Q: A tyrosine flanked by two aspartates marks one face of the target, a HAD family phosphatase from Bacillota. The binder is a 65-residue minibinder.

Target: MIKNILLDVGGVIFDDSKQNIQKLLNKNCDNIYKIAYGSGFKKCLLGEISVQEHINSLKDEKDFNDISYILKKENLIKSYPLIKNNFEYIKDLRKRGYKLFLLTNITEDSYNYINELININEKFDGGIYSYQEHLIKPDYDIYNLLINRFNLNKDETIFFDDKEKNVKAANEVGIKSYVFTSINDIESNLE

Starting design: MKPRFSPEQREALAAARRFRRRAYPRGNPRARKFREAEFRLYVRALRAARRLGLDDDDIDEEEEQ

Modelled complex:
């Protein structure tokens, strides 16, 4: 019987898609997206540098103004918007008796933004955030930290993430996990 | 086989692997007996290795030897 639901944030609760960025900028954003969310951004996800330091390192890029715009914390409401329907469904899961935990690769700026917007500390039973722990999906250590930090039973725990490699890693450490494409994936696998 | 890592990098890898083993008895990250104090030392060593240009795959790969 599943008691604990682990959820990614990006692509599940908040929209981190390239399609959103392309709509926001009203142009092809392949290069902008690749550079903005590339290796320097991974350092932000690991809490090694700030997003502002990452932006500053890109000042000579051709598309710097667009890259800076989508990364700036004051513009996250547009570049990382809430997926309202998914969030409403997820809140109801807790009312149904499930404990909800976040397991997310996230920068400090994005963490502060989502917490201010939806009060994640009140809405969820806990979370593991990559920038705070200096660990990142799909490395096994972040999954094991979550299980141990919150004293969860893997046999009563299920994980949903929109990225296949994160799901694969969770299954390899013994957490039943499924790729998220819609909230129907959660509902269909809660038995 | 040519050396892939400097002496300083090899020392950082050894330190990270040592603390990981202490955090997870018997070296299995799937083990239920977890020592968070040792895990924090492992994370500190992991961050030091990253500053030397090592990535997490380098640390995981070398755990076999």
């Amino acid at each position: 019987m599943i008691k604990n639901i682990l959820l990614d944030v990006g692509g599940v609760i908040f929209d981190d898609s390239k399609q959103n960025i392309q709509k926001l900028l009203n142009k092809n954003c392949d290069n902008i997206y690749k550079i903005a969310y590339g290796s320097g951004f991974k350092k932000c996800l690991l809490g090694e540098i700030s997003v502002q330091e990452h932006i500053n390192s890109l000042k000579d890029e051709k598309d710097f103004n667009d890259i800076s715009y989508i990364l700036k914390k004051e513009n996250l409401i547009k570049s990382y918007p809430l997926i309202k329907n998914n969030f409403e469904y997820i809140k109801d899961l807790r009312k149904r008796g499930y404990k909800l935990f976040l397991l997310t690769n996230i920068t400090e700026d994005s963490y502060n933004y989502i917490n201010e917007l939806i009060n994640i500390n009140e809405k969820f039973d806990g979370g593991i955030y990559s920038y705070q722990e200096h660990l990142i999906k799909p490395d096994y250590d972040i999954y094991n930290l979550l299980i141990n930090r919150f004293n969860l039973n893997k046999d009563e725990t299920i994980f949903f993430d929109d990225k296949e490699k994160n799901v694969k890693a969770a299954n390899e450490v013994g957490i039943k996990s499924y790729v998220f494409t819609s909230i129907n994936d959660i509902e269909s696998n809660l038995e | 086989m040519k050396p892939r890592f400097s002496p300083e990098q090899r020392e950082a890898l050894a330190a990270a692997r040592r603390f990981r083993r202490r955090a997870y008895p018997r070296g299995n990250p799937r083990a239920r007996k977890f020592r968070e104090a040792e895990f924090r030392l492992y994370v500190r060593a992991l961050r030091a290795a990253r500053r030397l240009g090592l990535d997490d795959d380098d640390i995981d790969e070398e755990e076999e030897q």

How do they fit together?

A: At the outset, the binder has no reliable placement. All structures and binding outcomes here are computed predictions, not measurements.

Q: What verdict would you give Arg20Asn, in the binder's first helix?

A: Unfavourable; predicted binding goes down. A long, positive side chain becomes short and neutral, but neither version docks convincingly, so contacts cannot explain the drop.

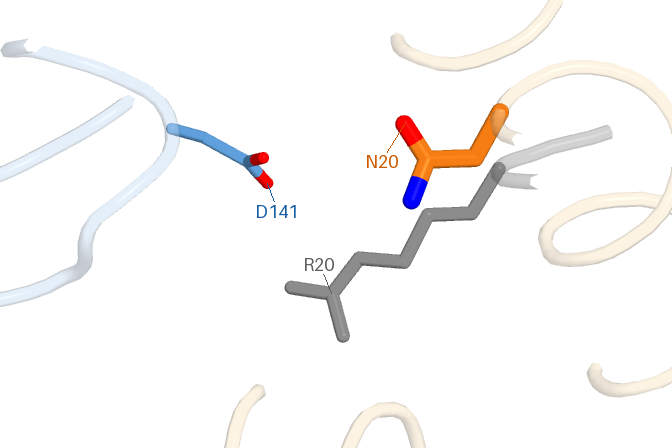
Arg20Asn near target Asp141, with the old side chain gray, the new one orange and the target residue blue. Here and below, any dashes link polar atoms that lie close in one sampled model; the text counts only contacts that most of the models share.

Q: Is the Arg30Val candidate predicted to bind more strongly?

A: No, it appears comparable. The valine, in a binder loop, finds no consistent partner on the target. The starting design remains the current lead.

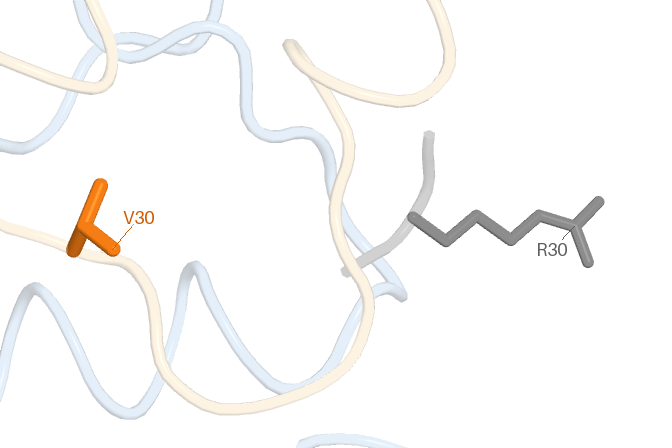
Arg30Val, with the old binder overlaid on the new pose and no target residue close enough to draw.

Q: Is Arg20Val harmful or helpful?

A: Harmful, the prediction suggests, and the placement stays uncertain. Both a polar and a nonpolar replacement fall short here, so arginine's length or charge may matter, though no contact shows how.

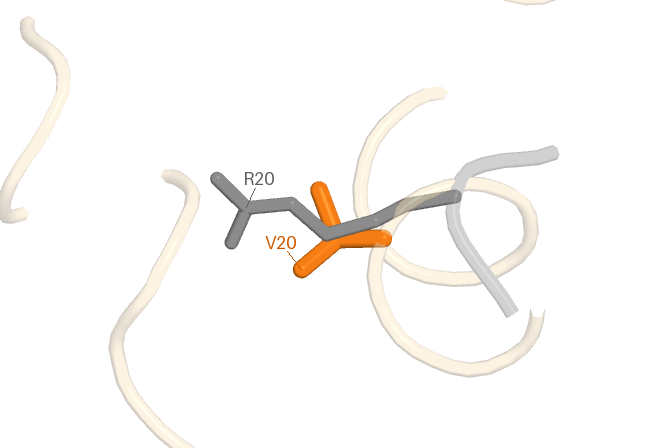
Arg20Val, with the old binder overlaid on the new pose and no target residue nearby.

Q: How would you categorise Arg50Phe, in the binder's second helix?

A: Affinity-reducing, as modelled. An aromatic ring replaces a positive charge, and there is no trustworthy interface before or after to interpret.

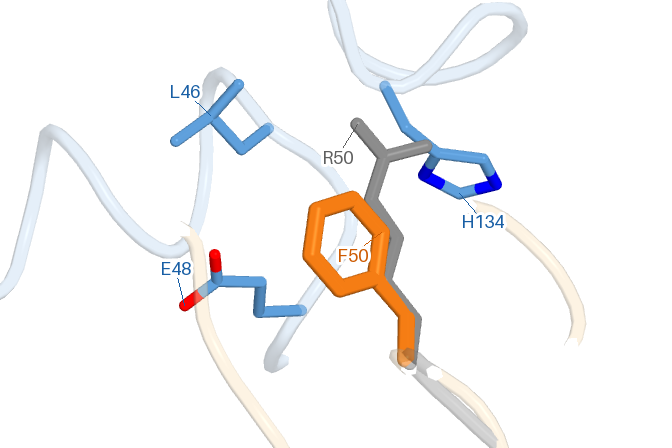
Arg50Phe in overlay, beside target Leu46, Glu48 and His134.

Q: Does Arg50Leu gain or lose affinity against the current lead?

A: It loses predicted affinity, again without settling on the target. With both hydrophobic replacements faring worse, this position may prefer a charged or polar side chain.

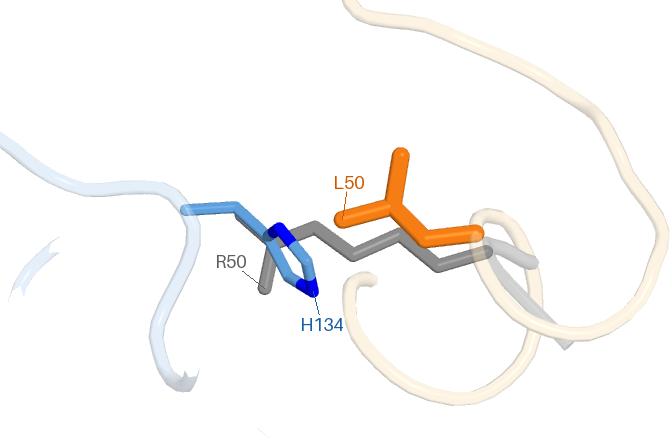
Arg50Leu in overlay, beside target His134.

Q: What is the verdict on Asp56Lys, in the binder's third helix?

A: Very favourable; predicted binding rises sharply. The binder now has a defined pose, in which Lys56 rests against target Asp139 and forms a salt bridge with target Asp141. The original aspartate would probably be repelled by this acidic patch, so reversing the charge plausibly turns repulsion into attraction. This candidate becomes the current lead.

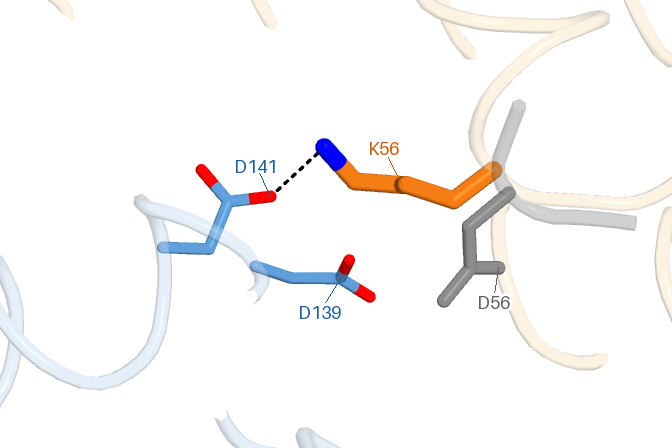
Asp56Lys beside target Asp139 and Asp141.

Q: Is Phe34Val, in the binder's loop, expected to strengthen binding?

A: No, it is predicted to bind more weakly. Phenylalanine lies against target Leu145 and Asn148, whereas valine meets target Asn144, and the pose shifts. Binder Glu36 loses its salt bridge to target Arg149, and binder Phe39 trades target Leu135 for Asn144. Binder Tyr24 switches from packing against Asn144 to hydrogen bonding with it, and binder Pro29 reaches target Tyr140, apparently without making up the loss. The large ring may hold the interface in register.

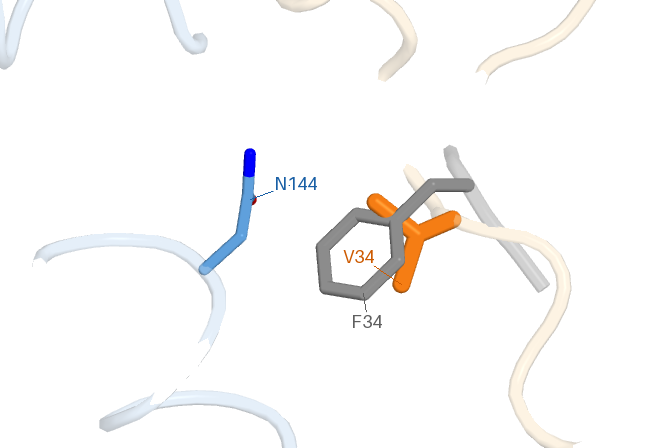
Phe34Val in overlay, beside target Asn144.

Q: Does Arg22Lys help or harm?

A: Neither, by the prediction. This first-helix mutation keeps the positive charge, and neither side chain engages the target consistently. It is not carried forward.

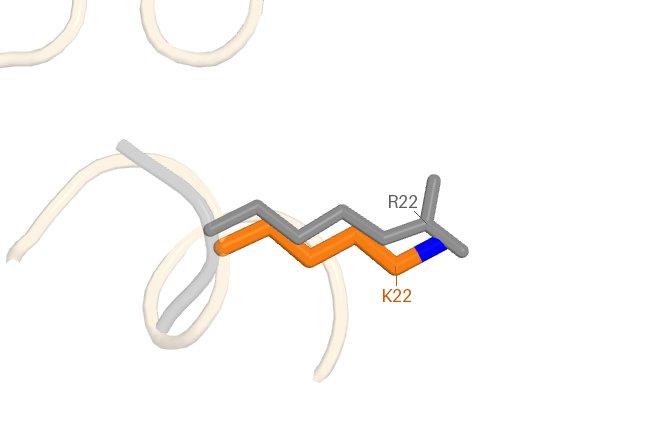
Arg22Lys, with no target residue close enough to draw.

Q: Which category fits Leu46Val, in the binder's second helix?

A: Affinity-neutral, as computed. Leucine only grazes target Leu135 and Asp141, and the shorter valine makes no lasting contact, so that touch seems to contribute little. The current lead keeps leucine.

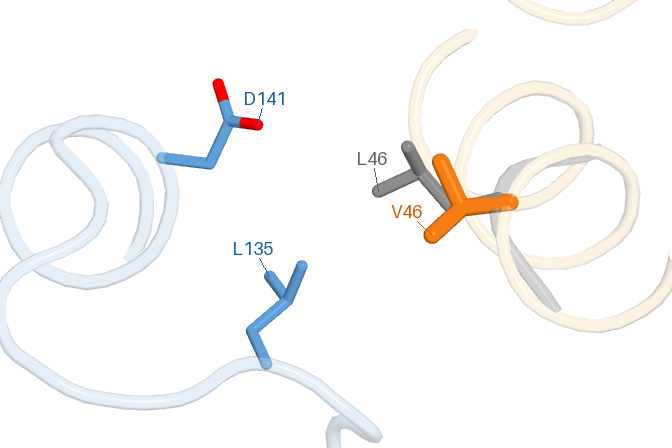
Binder Leu46Val near target Leu135 and Asp141.

Q: Does Arg47Leu, next along that helix, gain or lose affinity?

A: It is predicted to lose affinity. Arginine forms a salt bridge with target Glu48, and both hydrogen bonds with and leans on target His134. Leucine retains only the packing against His134, which suggests that the charged, hydrogen-bonding tip is what counts.

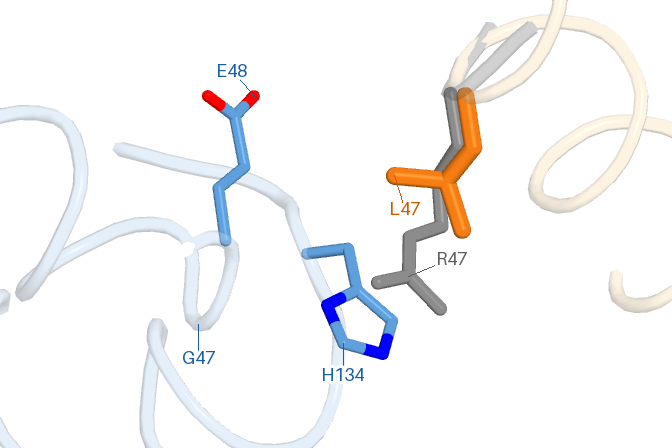
Arg47Leu beside target Gly47, Glu48 and His134.

Q: How do you judge Phe34Arg?

A: Very unfavourable; predicted binding falls steeply. Where phenylalanine sits against target Leu145 and Asn148, arginine leaves the whole binder without a reliable placement. Since valine also does worse, neither size nor hydrophobicity alone seems enough, and a broad nonpolar ring probably suits this surface.

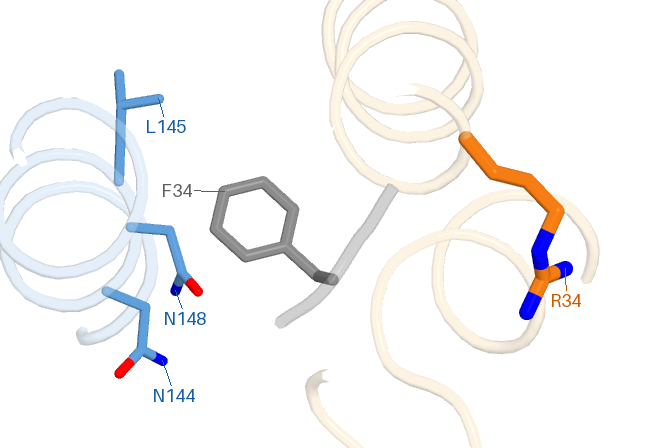
Phe34Arg laid onto the earlier pose, beside target Asn144, Leu145 and Asn148.

Q: Is the Tyr42His candidate predicted to bind more tightly?

A: No, it appears weaker. On the binder's second helix, tyrosine hydrogen bonds to target Asp141 and also presses against it. Histidine keeps the bond but loses the packing, perhaps because its smaller ring fills the space less well.

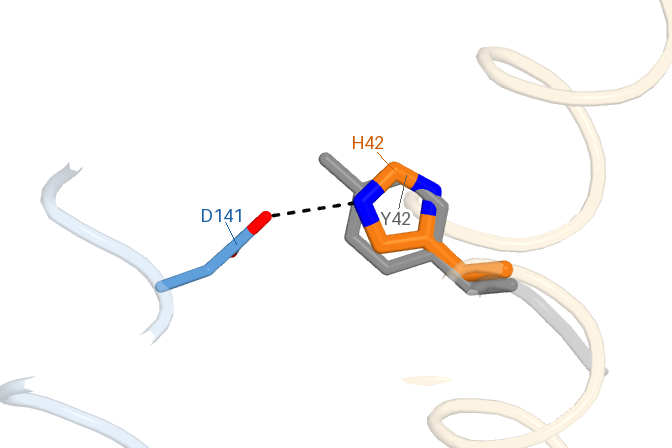
Tyr42His beside target Asp141.

Q: Is Glu61Ser helpful or harmful?

A: Neither, as modelled. This loop position near the binder's tail has no regular target partner as glutamate or serine, which may be why removing the charge makes little difference. The current lead stands.

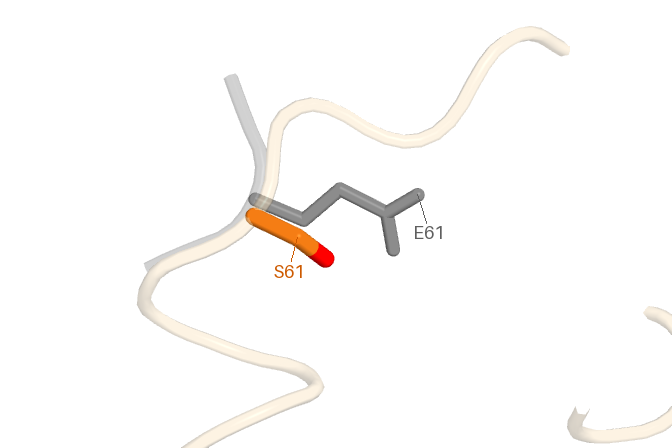
Glu61Ser, with no target residue nearby.

Q: How would you classify Pro29Arg, in the binder's loop?

A: Affinity-enhancing, by the prediction. Proline has no stable contact, while arginine lies against target Tyr140 and hydrogen bonds to it. Binder Asn28 now also meets Tyr140 and makes a backbone hydrogen bond to target Asn144. Binder Tyr24 gains contact with target Asp141, though binder Val43 leaves target His134. The benefit could come from arginine's reach, from releasing proline's constraint on the loop, or both. The mutation joins Asp56Lys in the current lead.

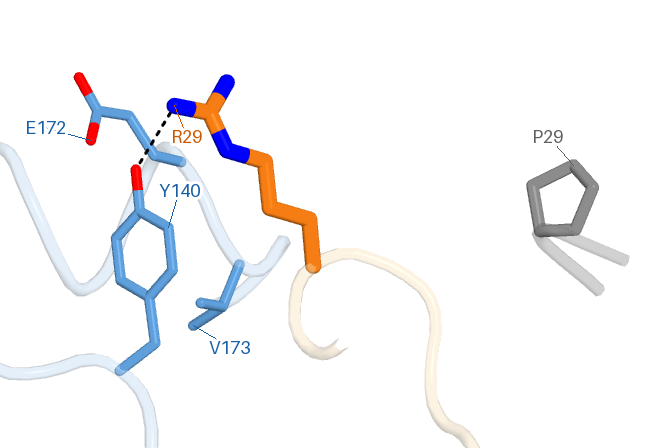
Pro29Arg in overlay, beside target Tyr140, Glu172 and Val173.

Q: Does Asn28Trp gain or lose affinity against that lead?

A: It gains predicted affinity. Tryptophan preserves asparagine's contact with target Tyr140 and the backbone hydrogen bond to Asn144, and extends to target Glu172 and Val173. Binder Arg29 loses its hydrogen bond to Tyr140, but the wider surface covered by the indole ring seems to outweigh that. The mutation is kept.

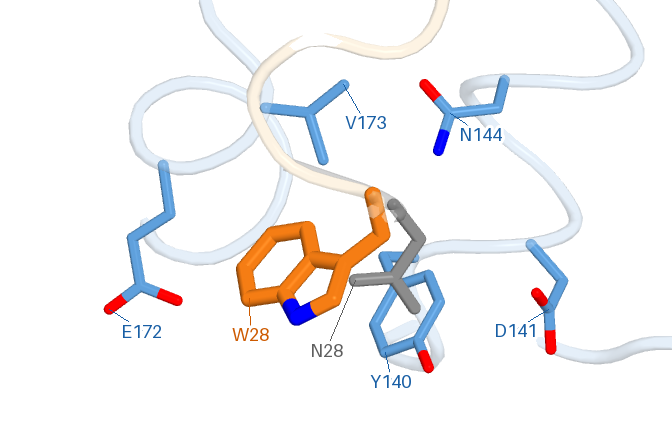
Asn28Trp beside target Tyr140, Asp141, Asn144, Glu172 and Val173.

Q: Which design is best overall?

A: The one combining Asp56Lys, Pro29Arg and Asn28Trp. Its predicted binding is far better than the starting design's, and its interface is modelled with confidence.

Final design: MKPRFSPEQREALAAARRFRRRAYPRGWRRARKFREAEFRLYVRALRAARRLGLDKDDIDEEEEQ

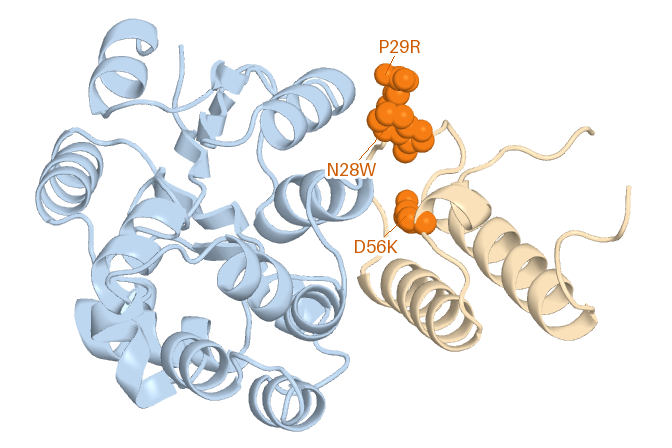
The final complex, with the target pale blue, the binder pale orange and the side chains changed from the start as orange spheres.

Q: What does this target want from a binder?

A: The predictions favour positive side chains facing its acidic patches: binder Lys56 by target Asp139 and Asp141, and binder Arg47 and Arg50 by target Glu48 and His134. Binder Glu36 supplies the opposite charge for target Arg149.

They also favour large aromatic side chains: binder Trp28 across target Tyr140, Glu172 and Val173, Phe34 on target Asn144, Leu145 and Asn148, and Tyr42 on target Asp141. Binder Tyr24, Ala31, Phe39, Val43 and Asp60 complete the interface, though no mutation tests them. At binder position 29, arginine is preferred to proline, possibly for the loop's shape.

The mutations at binder positions 22, 30, 46 and 61 offer no predicted gain. The predictions argue against aspartate at 56, valine or arginine at 34, histidine at 42, asparagine or valine at 20, and hydrophobic replacements for the arginines at 47 and 50, although positions 20 and 50 are tested only before the binder has a settled pose.